The target is the DUF718 domain protein from Penicillium digitatum.

Target sequence: MAQPQPRRFAQIVHLKPSAVAAYKECHAKVWPEILQKIKECNIVDYSIYFDNDRTLFATFKYVGTDIEADMESMRSSSKMREWWNMTDGMQVG

Starting nanobody, numbered sequentially along the chain: QVQLVESGGALVQPGGSLRLSCAASGFTLPITLIRWYRQAPGKEREWVAGMLVKSGYTSYEDSVKGRFTISRDDARNTVYLQMNSLKPEDTAVYYCNVYSDRDYWGQGTQVTVSS

The two are predicted to dock like this:
């Protein structure tokens, strides 16, 4: 049986100009429940770089064995959906 | 002593409107996040709407977008939820939540949408 290997993921996100202040506000202190859920879903080493304009570069490492199950667990969290509803509204496209 | 008191819940026909209020008092630390949740009988409490206090940025659960509006009145320390185009599935106890150093909850106000 093959052993899963850790995988590193990267994302580029573009903020609406009107949402930059809101983005900084909510990411100055990410809700503890969000941080805990990310950890429970085997996501570690999460870093976000902001270019001081509107572009975010995020990277994280997945260390679990079943990414589909972990993503489903994340989607089932009402707190995670609340967070995403907020942050998705801040993004272009 | 910190208090959140919701009011404005009522029985209303489908398509009707209600405005819920949540009066906040006794906070010594700044409130930074304002939210509304609801709980129907036998179901888990679910998030409905939120506002980041500093920026004023608002967000909504998909099923209420375009129908519900969260707002606040700083002079009165009161949070509002304007609910328009109400549907039977909006029937629930609605709870005000605010965050400062931790989450604080009100006691809830009942909204019933029925013909």
């Amino acid at each position: 049986m093959a052993q899963p290997q850790p995988r590193r993921f990267a994302q580029i996100v573009h903020l609406k100009p009107s949402a930059v202040a809101a983005y900084k506000e909510c990411h100055a202190k990410v809700w503890p429940e969000i941080l805990q859920k990310i950890k429970e879903c085997n996501i570690v080493d999460y870093s976000i770089y902001f270019d001081n304009d509107r572009t975010l570069f995020a990277t994280f490492k997945y260390v679990g064995t079943d990414i589909e199950a972990d993503m489903e667990s994340m989607r089932s969290s009402s707190k995670m959906r609340e967070w995403w509803n907020m942050t998705d509204g801040m993004q272009v496209g | 002593q910190v208090q959140l008191v919701e009011s404005g819940g009522a029985l209303v026909q489908p398509g009707g409107s209600l405005r819920l209020s949540c009066a906040a008092s006794g906070f010594t630390l700044p409130i930074t996040l304002i939210r509304w949740y609801r709980q129907a009988p036998g179901k888990e409490r679910e998030w409905v709407a939120g506002m980041l206090v500093k920026s004023g940025y608002t967000s909504y659960e998909d099923s209420v977008k375009g129908r519900f509006t969260i707002s606040r009145d700083d002079a009165r320390n009161t949070v509002y939820l304007q609910m328009n185009s109400l549907k039977p599935e909006d029937t629930a106890v609605y709870y005000c939540n605010v965050y400062s150093d931790r989450d604080y909850w009100g006691q809830g106000t009942q909204v019933t949408v029925s013909s």

All structures, and the effects of every sequence change, are computed rather than measured.

The first design, Ser55His, is predicted to bind the target far less tightly than the starting nanobody, which serves as the reference. Ser55, in the binder's CDR2 loop, rests against target Ala22 and hydrogen-bonds to Glu25 through both side chain and backbone. With histidine, no reliable binding arrangement emerges. The ring is probably too bulky for a position so close to the target helix.

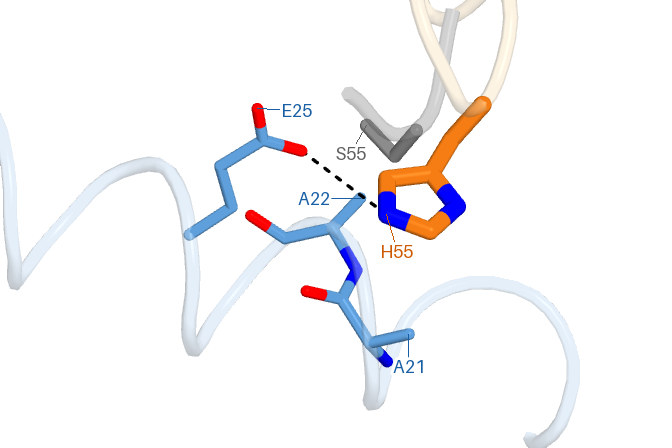
Ser55His is shown near target Ala21, Ala22 and Glu25, with the old side chain gray, the new one orange and target residues blue. Dashes in these pictures mark polar contacts in a single prediction; the text counts only contacts that most of the models share.

Against the target, the Arg35Phe variant is predicted to perform far worse than the reference. Arg35, in CDR1, forms a salt bridge with target Glu82, although it also lies near the like charge of Lys79. Phenylalanine cannot pair with a carboxylate, and the variant has no well-defined pose, suggesting that the salt bridge outweighs the nearby repulsion.

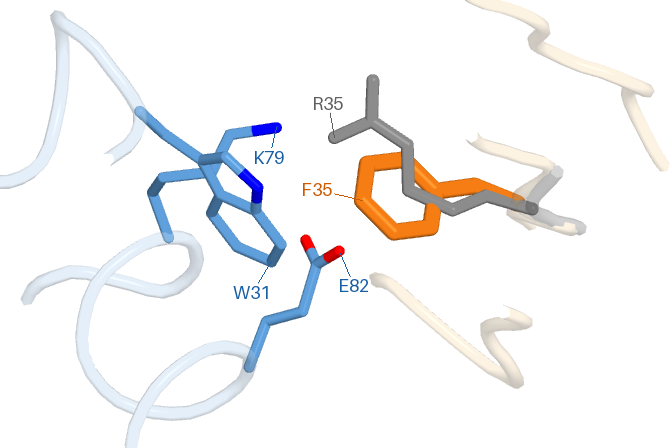
Arg35Phe is overlaid on the reference pose with target Trp31, Lys79 and Glu82.

Predicted binding strength for Leu33Ala+Leu52His is far lower than for the reference. Leu33 in CDR1 contacts target Trp31, while Leu52 in CDR2 sits against target Ala22, Glu25, Cys26 and Met86. The variant cannot be placed with confidence. Shortening one leucine and making the other polar plausibly weakens the hydrophobic packing, but the two effects cannot be separated.

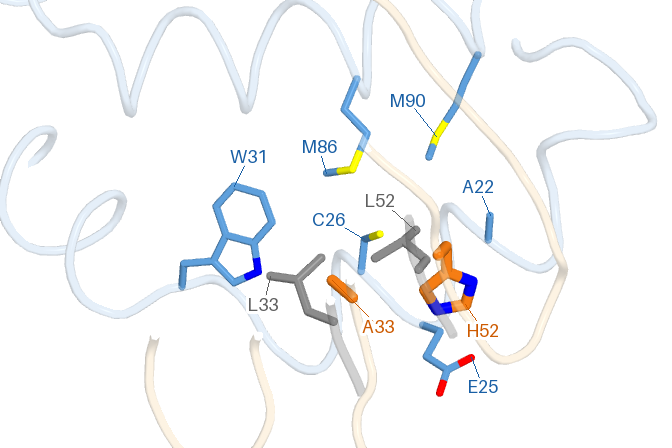
Leu33Ala+Leu52His is shown with target Ala22, Glu25, Cys26, Trp31 and Met86.

In terms of predicted binding, Ser55Asp is a large step backward from the reference, again leaving the pose uncertain. Aspartate is much smaller than histidine, but it puts a negative charge where the serine hydroxyl bonds to target Glu25. Repulsion between the carboxylates is the likely cause.

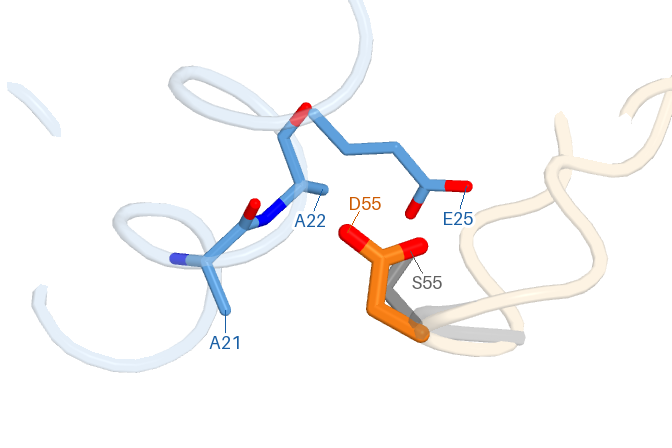
Ser55Asp is overlaid on the reference pose with target Ala21, Ala22 and Glu25.

The modelled complex with the binder bearing Tyr57Trp is likely tighter than with the reference. Tyr57, in CDR2, touches target Ala22, Met86 and Met90 and hydrogen-bonds to the backbone of Met86, Gly89 and Met90. Tryptophan gives up those bonds in this model and lies across Ala19, Ala22, Gly89 and Met90. Its broader ring appears to suit a surface where alanine and glycine leave room. This design becomes the reference.

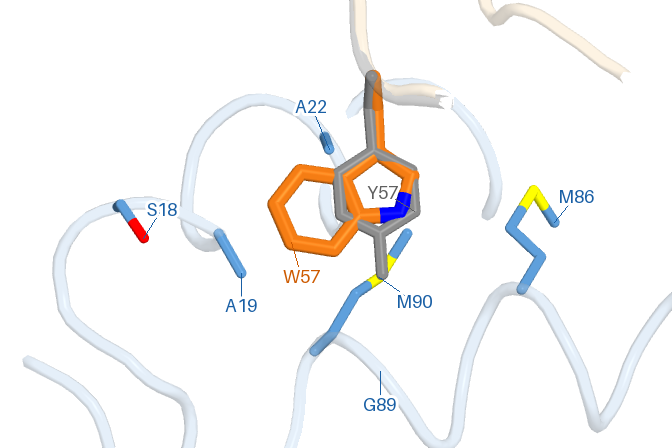
Tyr57Trp is shown with target Ala19, Ala22, Met86, Gly89 and Met90.

The Ser59Tyr variant is expected to bind more tightly than the reference. Ser59, also in CDR2, contacts only target Met86. Tyrosine keeps that contact, extends along Glu82 and hydrogen-bonds to it, while the binder's framework residue Tyr37 loses its own bond to Glu82. The added packing probably accounts for the gain, and the new reference carries Tyr57Trp+Ser59Tyr.

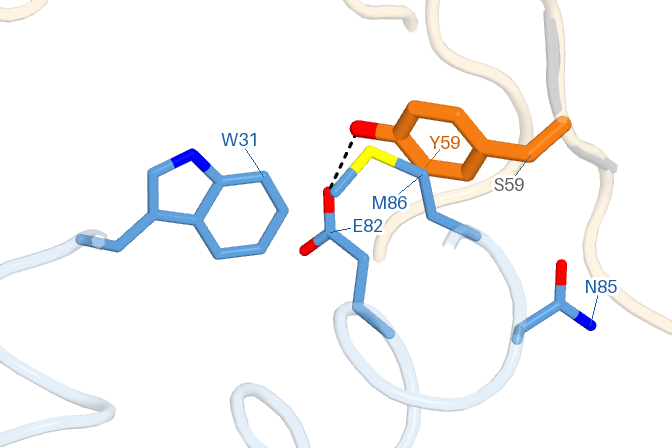
Ser59Tyr is shown with target Trp31, Glu82, Asn85 and Met86.

Against the target, Val53His is predicted to perform on par with the reference. This CDR2 position hydrogen-bonds to target Glu25 through its backbone, which either residue can supply. Binder Tyr37 loses a hydrogen bond to target Lys79, and binder Ser55 loses a contact with target Ala21, at no evident cost. Val53 is retained.

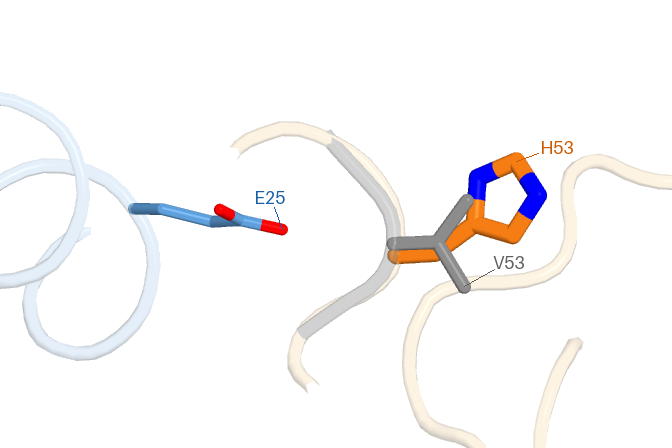
Val53His is shown with target Glu25.

Computed binding strength for Tyr59Trp seems level with the reference. Like tyrosine, tryptophan contacts target Glu82 and Met86 and hydrogen-bonds to Glu82, and it also reaches Trp31. Elsewhere, binder Ser55 no longer touches target Ala21, and binder Asp62 loses a hydrogen bond to target Asn85. Either aromatic hydrogen-bond donor appears adequate, and Tyr59 stays.

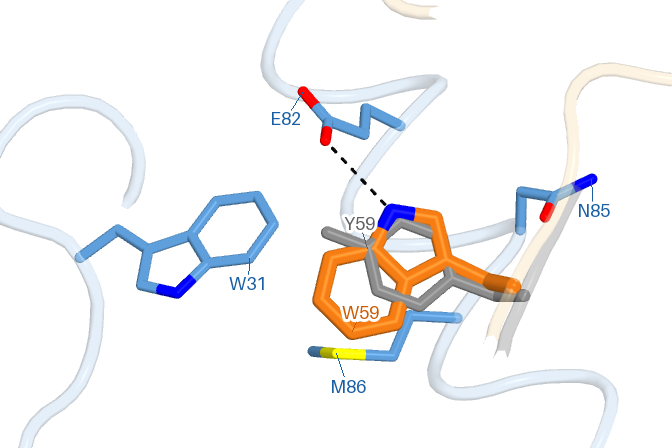
Tyr59Trp is shown with target Trp31, Glu82, Asn85 and Met86.

For predicted binding, Leu52Lys is a major setback relative to the reference, and no dependable pose is found. Lysine could in principle pair with target Glu25, but the leucine it replaces also covers Ala22, Cys26 and Met86. Burying a charge against these largely nonpolar residues probably costs more than such a pairing would return.

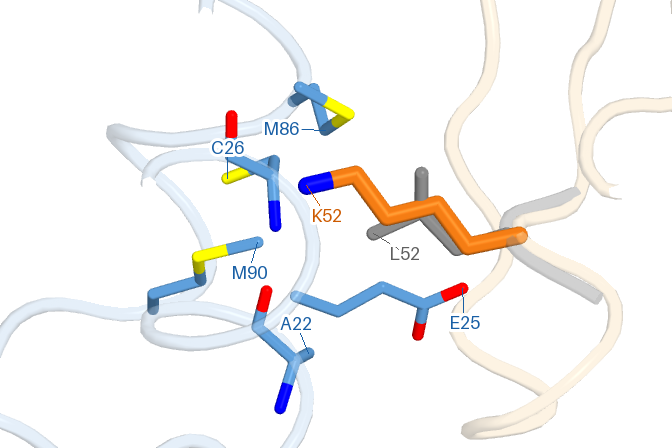
Leu52Lys is overlaid on the reference pose with target Ala22, Glu25, Cys26 and Met86.

The modelled complex with Trp57Glu is likely far looser than with the reference, and its arrangement is unresolved. In the reference, Trp57 covers target Ala19, Ala22, Gly89 and Met90 and also hydrogen-bonds to the Met86 backbone. Glutamate offers no ring and finds no positive partner among these residues, consistent with a need for a broad, uncharged side chain.

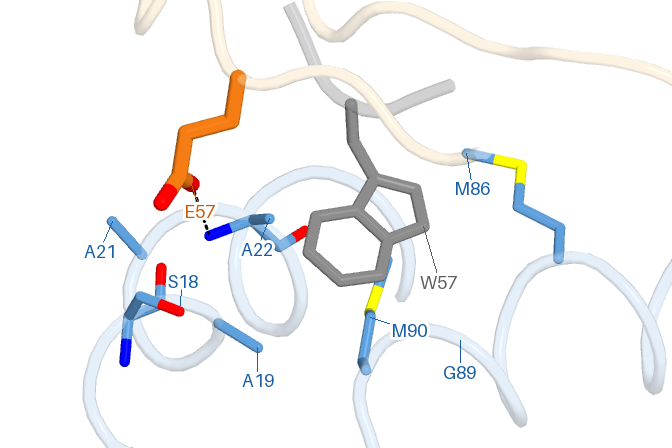
Trp57Glu is shown with target Ala19, Ala22, Met86, Gly89 and Met90.

The Leu52Ala+Ser55Asn variant is predicted to bind far less tightly than the reference and settles into no clear pose. Alanine removes most of the side chain that meets target Cys26 and Met86. Asparagine can still form hydrogen bonds, but needs more room than serine beside target Ala21, Ala22 and Glu25. Either replacement, or both, could be responsible.

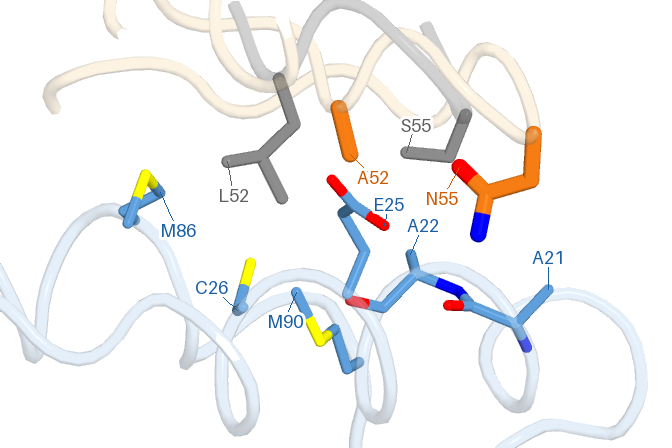
Leu52Ala+Ser55Asn is shown with target Ala21, Ala22, Glu25, Cys26 and Met86.

Against the target, Val53Tyr+Ser55Thr is expected to perform about as well as the reference. Tyr53 makes the same backbone hydrogen bond to target Glu25 as valine. Thr55 preserves the serine's bonds to Glu25 and its contacts with Ala21 and Ala22, and adds packing against Glu25. Unlike histidine or aspartate, threonine keeps a small, neutral hydroxyl side chain, which may explain why it is tolerated. Neither replacement is carried forward.

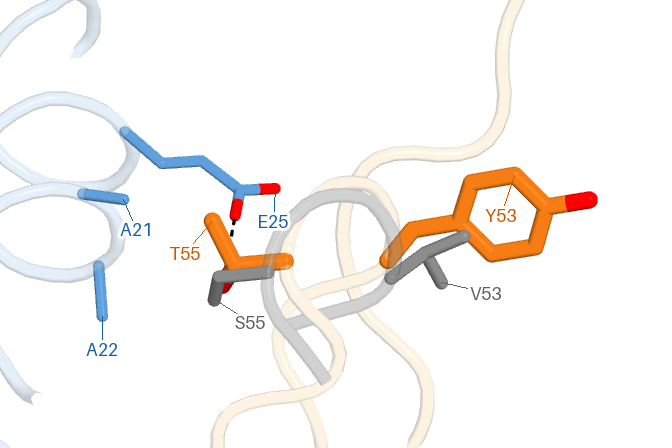
Val53Tyr+Ser55Thr is shown with target Ala21, Ala22 and Glu25.

Predicted binding strength for Leu52Ile is lower than for the reference. Isoleucine still contacts target Glu25, Cys26 and Met86, but not Ala22. Binder Tyr37 regains its hydrogen bond to target Glu82, framework Trp47 reaches target Arg81, and binder Asp62 loses its bond to target Asn85. These mixed changes do not clearly explain the decline. Branching close to the backbone may make isoleucine a poorer fit despite its similar hydrophobicity.

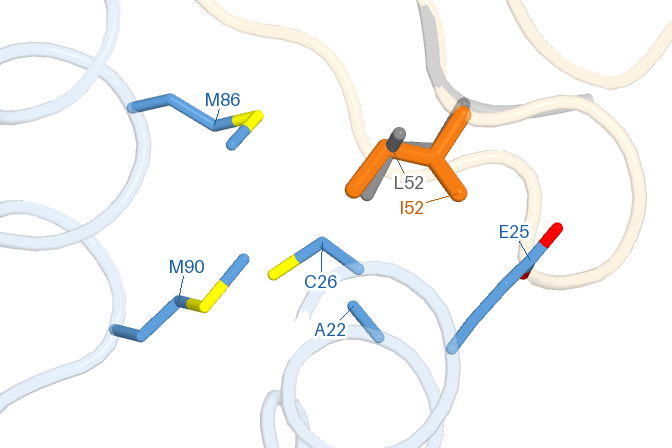
Leu52Ile is shown with target Ala22, Glu25, Cys26 and Met86.

In terms of modelled binding, Leu52Arg+Ser55Gly falls far behind the reference. The binder shifts, with Arg52 leaving the leucine's site to contact target Trp31 and form a salt bridge with Glu33. Gly55 makes no consistent contact, binder Lys54 loses its packing and backbone bond with target Glu25, and binder Trp57 loses its bond to the target Met86 backbone. The new salt bridge apparently cannot compensate for the displaced CDR2, although neither replacement can be singled out.

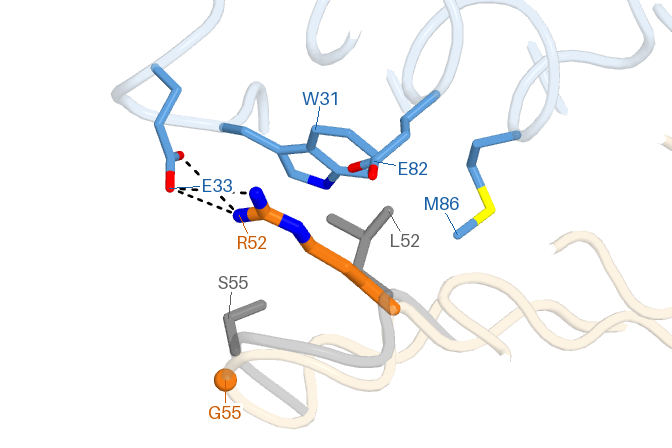
Leu52Arg+Ser55Gly is shown with target Trp31, Glu33, Glu82 and Met86, with the reference binder overlaid on the new pose.

The predicted complex with Trp57Phe+Tyr59Phe is likely looser than with the reference. Phe57 contacts target Ala22, Met86, Gly89 and Met90, but lacks the Ala19 contact and the bond to the Met86 backbone. Phe59 touches target Trp31 and Met86 but no longer engages Glu82, and binder Ser55 loses contact with target Ala21. Plain aromatic rings thus maintain a pose, while the missing donors or the smaller ring at position 57 may explain the decline.

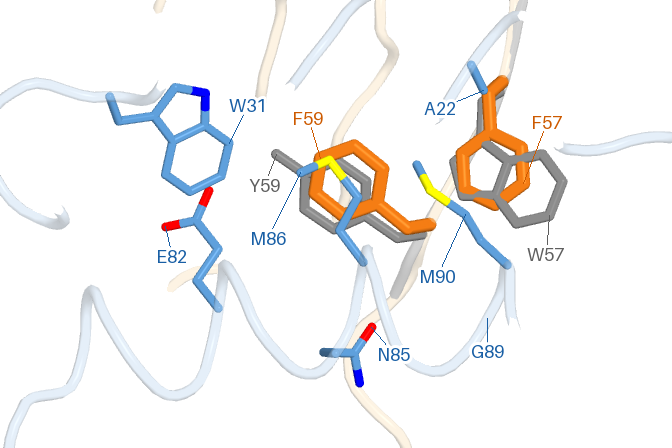
Trp57Phe+Tyr59Phe is shown with target Ala22, Trp31, Glu82, Met86, Gly89 and Met90.

The Arg35Glu variant is expected to bind far less tightly than the reference, and its position on the target is uncertain. Reversing the charge could favor target Lys79, but it replaces the salt bridge to Glu82 with likely repulsion. Together with the phenylalanine result, this points to Glu82 as the partner that matters at this position.

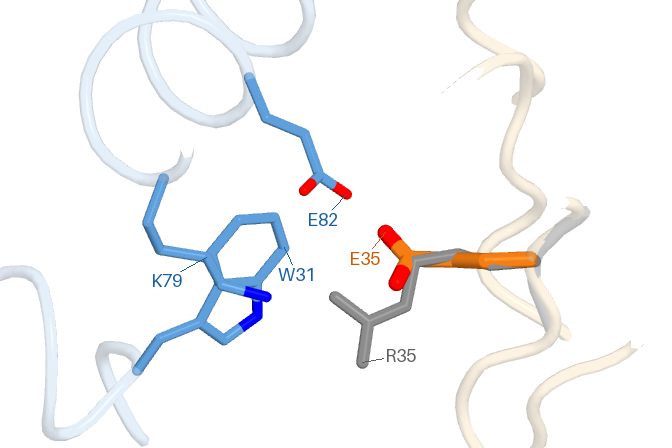
Arg35Glu is overlaid on the reference pose with target Trp31, Lys79 and Glu82.

Against the target, Lys54Asn+Trp57Ser is predicted to perform far worse than the reference. Asn54, in CDR2, retains the lysine's packing and backbone hydrogen bond with target Glu25. Ser57 only grazes target Ala22, leaving behind the rest of the tryptophan's surface. The contacts implicate the missing ring, though removing a positive charge near Glu25 may also contribute.

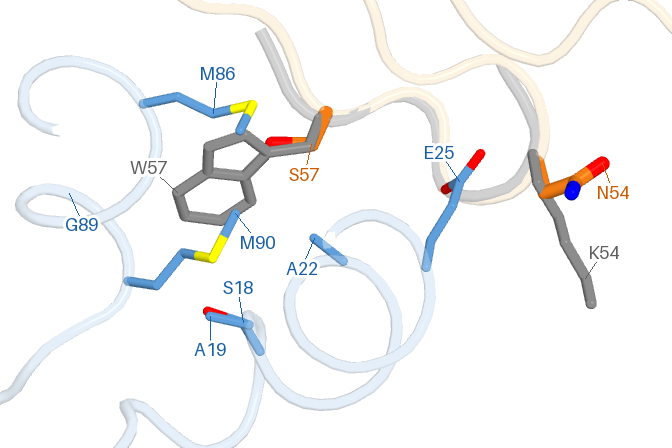
Lys54Asn+Trp57Ser is shown with target Ala19, Ala22, Glu25, Gly89 and Met90.

Computed binding strength for Lys54Tyr+Trp57Gly seems far lower than for the reference, with no credible pose. Glycine removes the entire side chain that spans target Ala19, Ala22, Gly89 and Met90, while tyrosine puts a ring where lysine meets target Glu25. The result agrees with the other nonaromatic replacements at position 57, but does not isolate the effect of Tyr54.

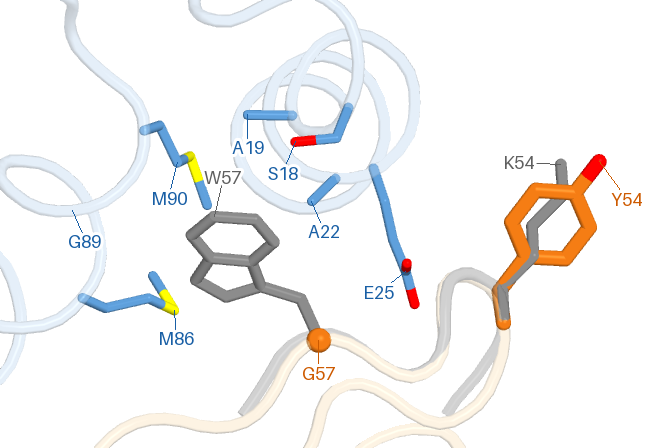
Lys54Tyr+Trp57Gly is overlaid on the reference pose with target Ala19, Ala22, Glu25, Gly89 and Met90.

In terms of predicted binding, Thr32His+Leu52Tyr is an improvement over the reference. Thr32, in CDR1, only brushes target Glu25, whereas His32 rests against Lys29 in a target loop. Tyr52 gives up the leucine's contact with target Ala22, keeps Glu25, Cys26 and Met86, and adds a hydrogen bond to Trp31. Binder Tyr37 gains packing and a hydrogen bond with target Glu82, binder Trp47 reaches target Arg81, and binder Asp62 loses its bond to target Asn85.

Isoleucine at position 52 produces much the same peripheral changes without benefit, so the new Lys29 and Trp31 contacts are the likelier source of the gain. Neither replacement is tested alone, and both are carried forward.

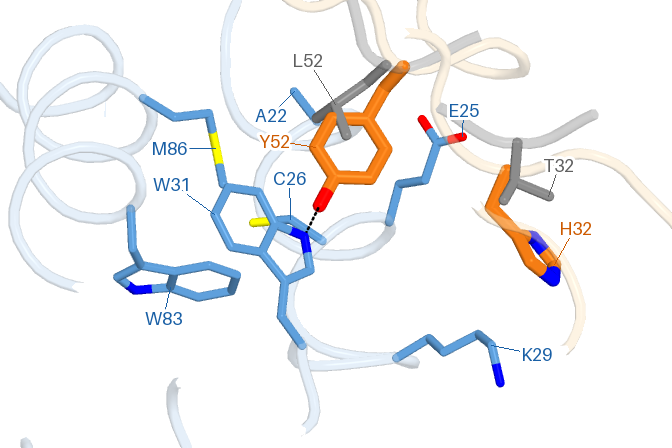
Thr32His+Leu52Tyr is shown with target Glu25, Cys26, Lys29, Trp31 and Met86.

The best design overall is Thr32His+Leu52Tyr+Tyr57Trp+Ser59Tyr, which has a confidently modelled interface and is predicted to bind far better than the starting nanobody.

Final sequence: QVQLVESGGALVQPGGSLRLSCAASGFTLPIHLIRWYRQAPGKEREWVAGMYVKSGWTYYEDSVKGRFTISRDDARNTVYLQMNSLKPEDTAVYYCNVYSDRDYWGQGTQVTVSS

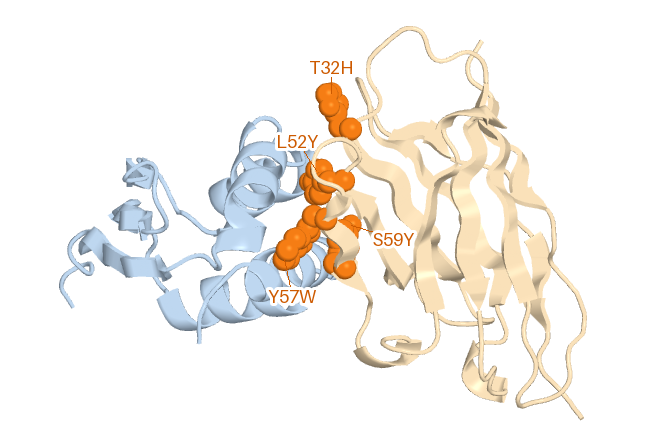
The final complex is shown with the target pale blue, the binder pale orange and the side chains that differ from the start as orange spheres.

The predictions favor a binder whose CDR2 covers the target's helical surface around Ala22 and Met86 with large, uncharged side chains. Binder position 57 prefers tryptophan, spanning target Ala19, Ala22, Met86, Gly89 and Met90. Position 59 suits tyrosine or tryptophan, which can both pack and hydrogen-bond at target Glu82. Position 52 suits leucine or, at least alongside His32, tyrosine. In the final model, binder His32, Leu33 and the CDR3 residue Tyr99 extend the interface over the target loop containing Lys29 and Trp31.

Two target glutamates appear to anchor this packing. Glu82 favors arginine at binder position 35, supported by Tyr37 and Tyr59. Glu25 bonds to the CDR2 backbone and favors a small hydroxyl side chain, serine or threonine, at binder position 55, while position 53 tolerates larger residues. The predictions argue against removing Arg35, placing bulk or negative charge at position 55, putting a positive charge or isoleucine at position 52, and exchanging the ring at position 57 for a small or acidic residue.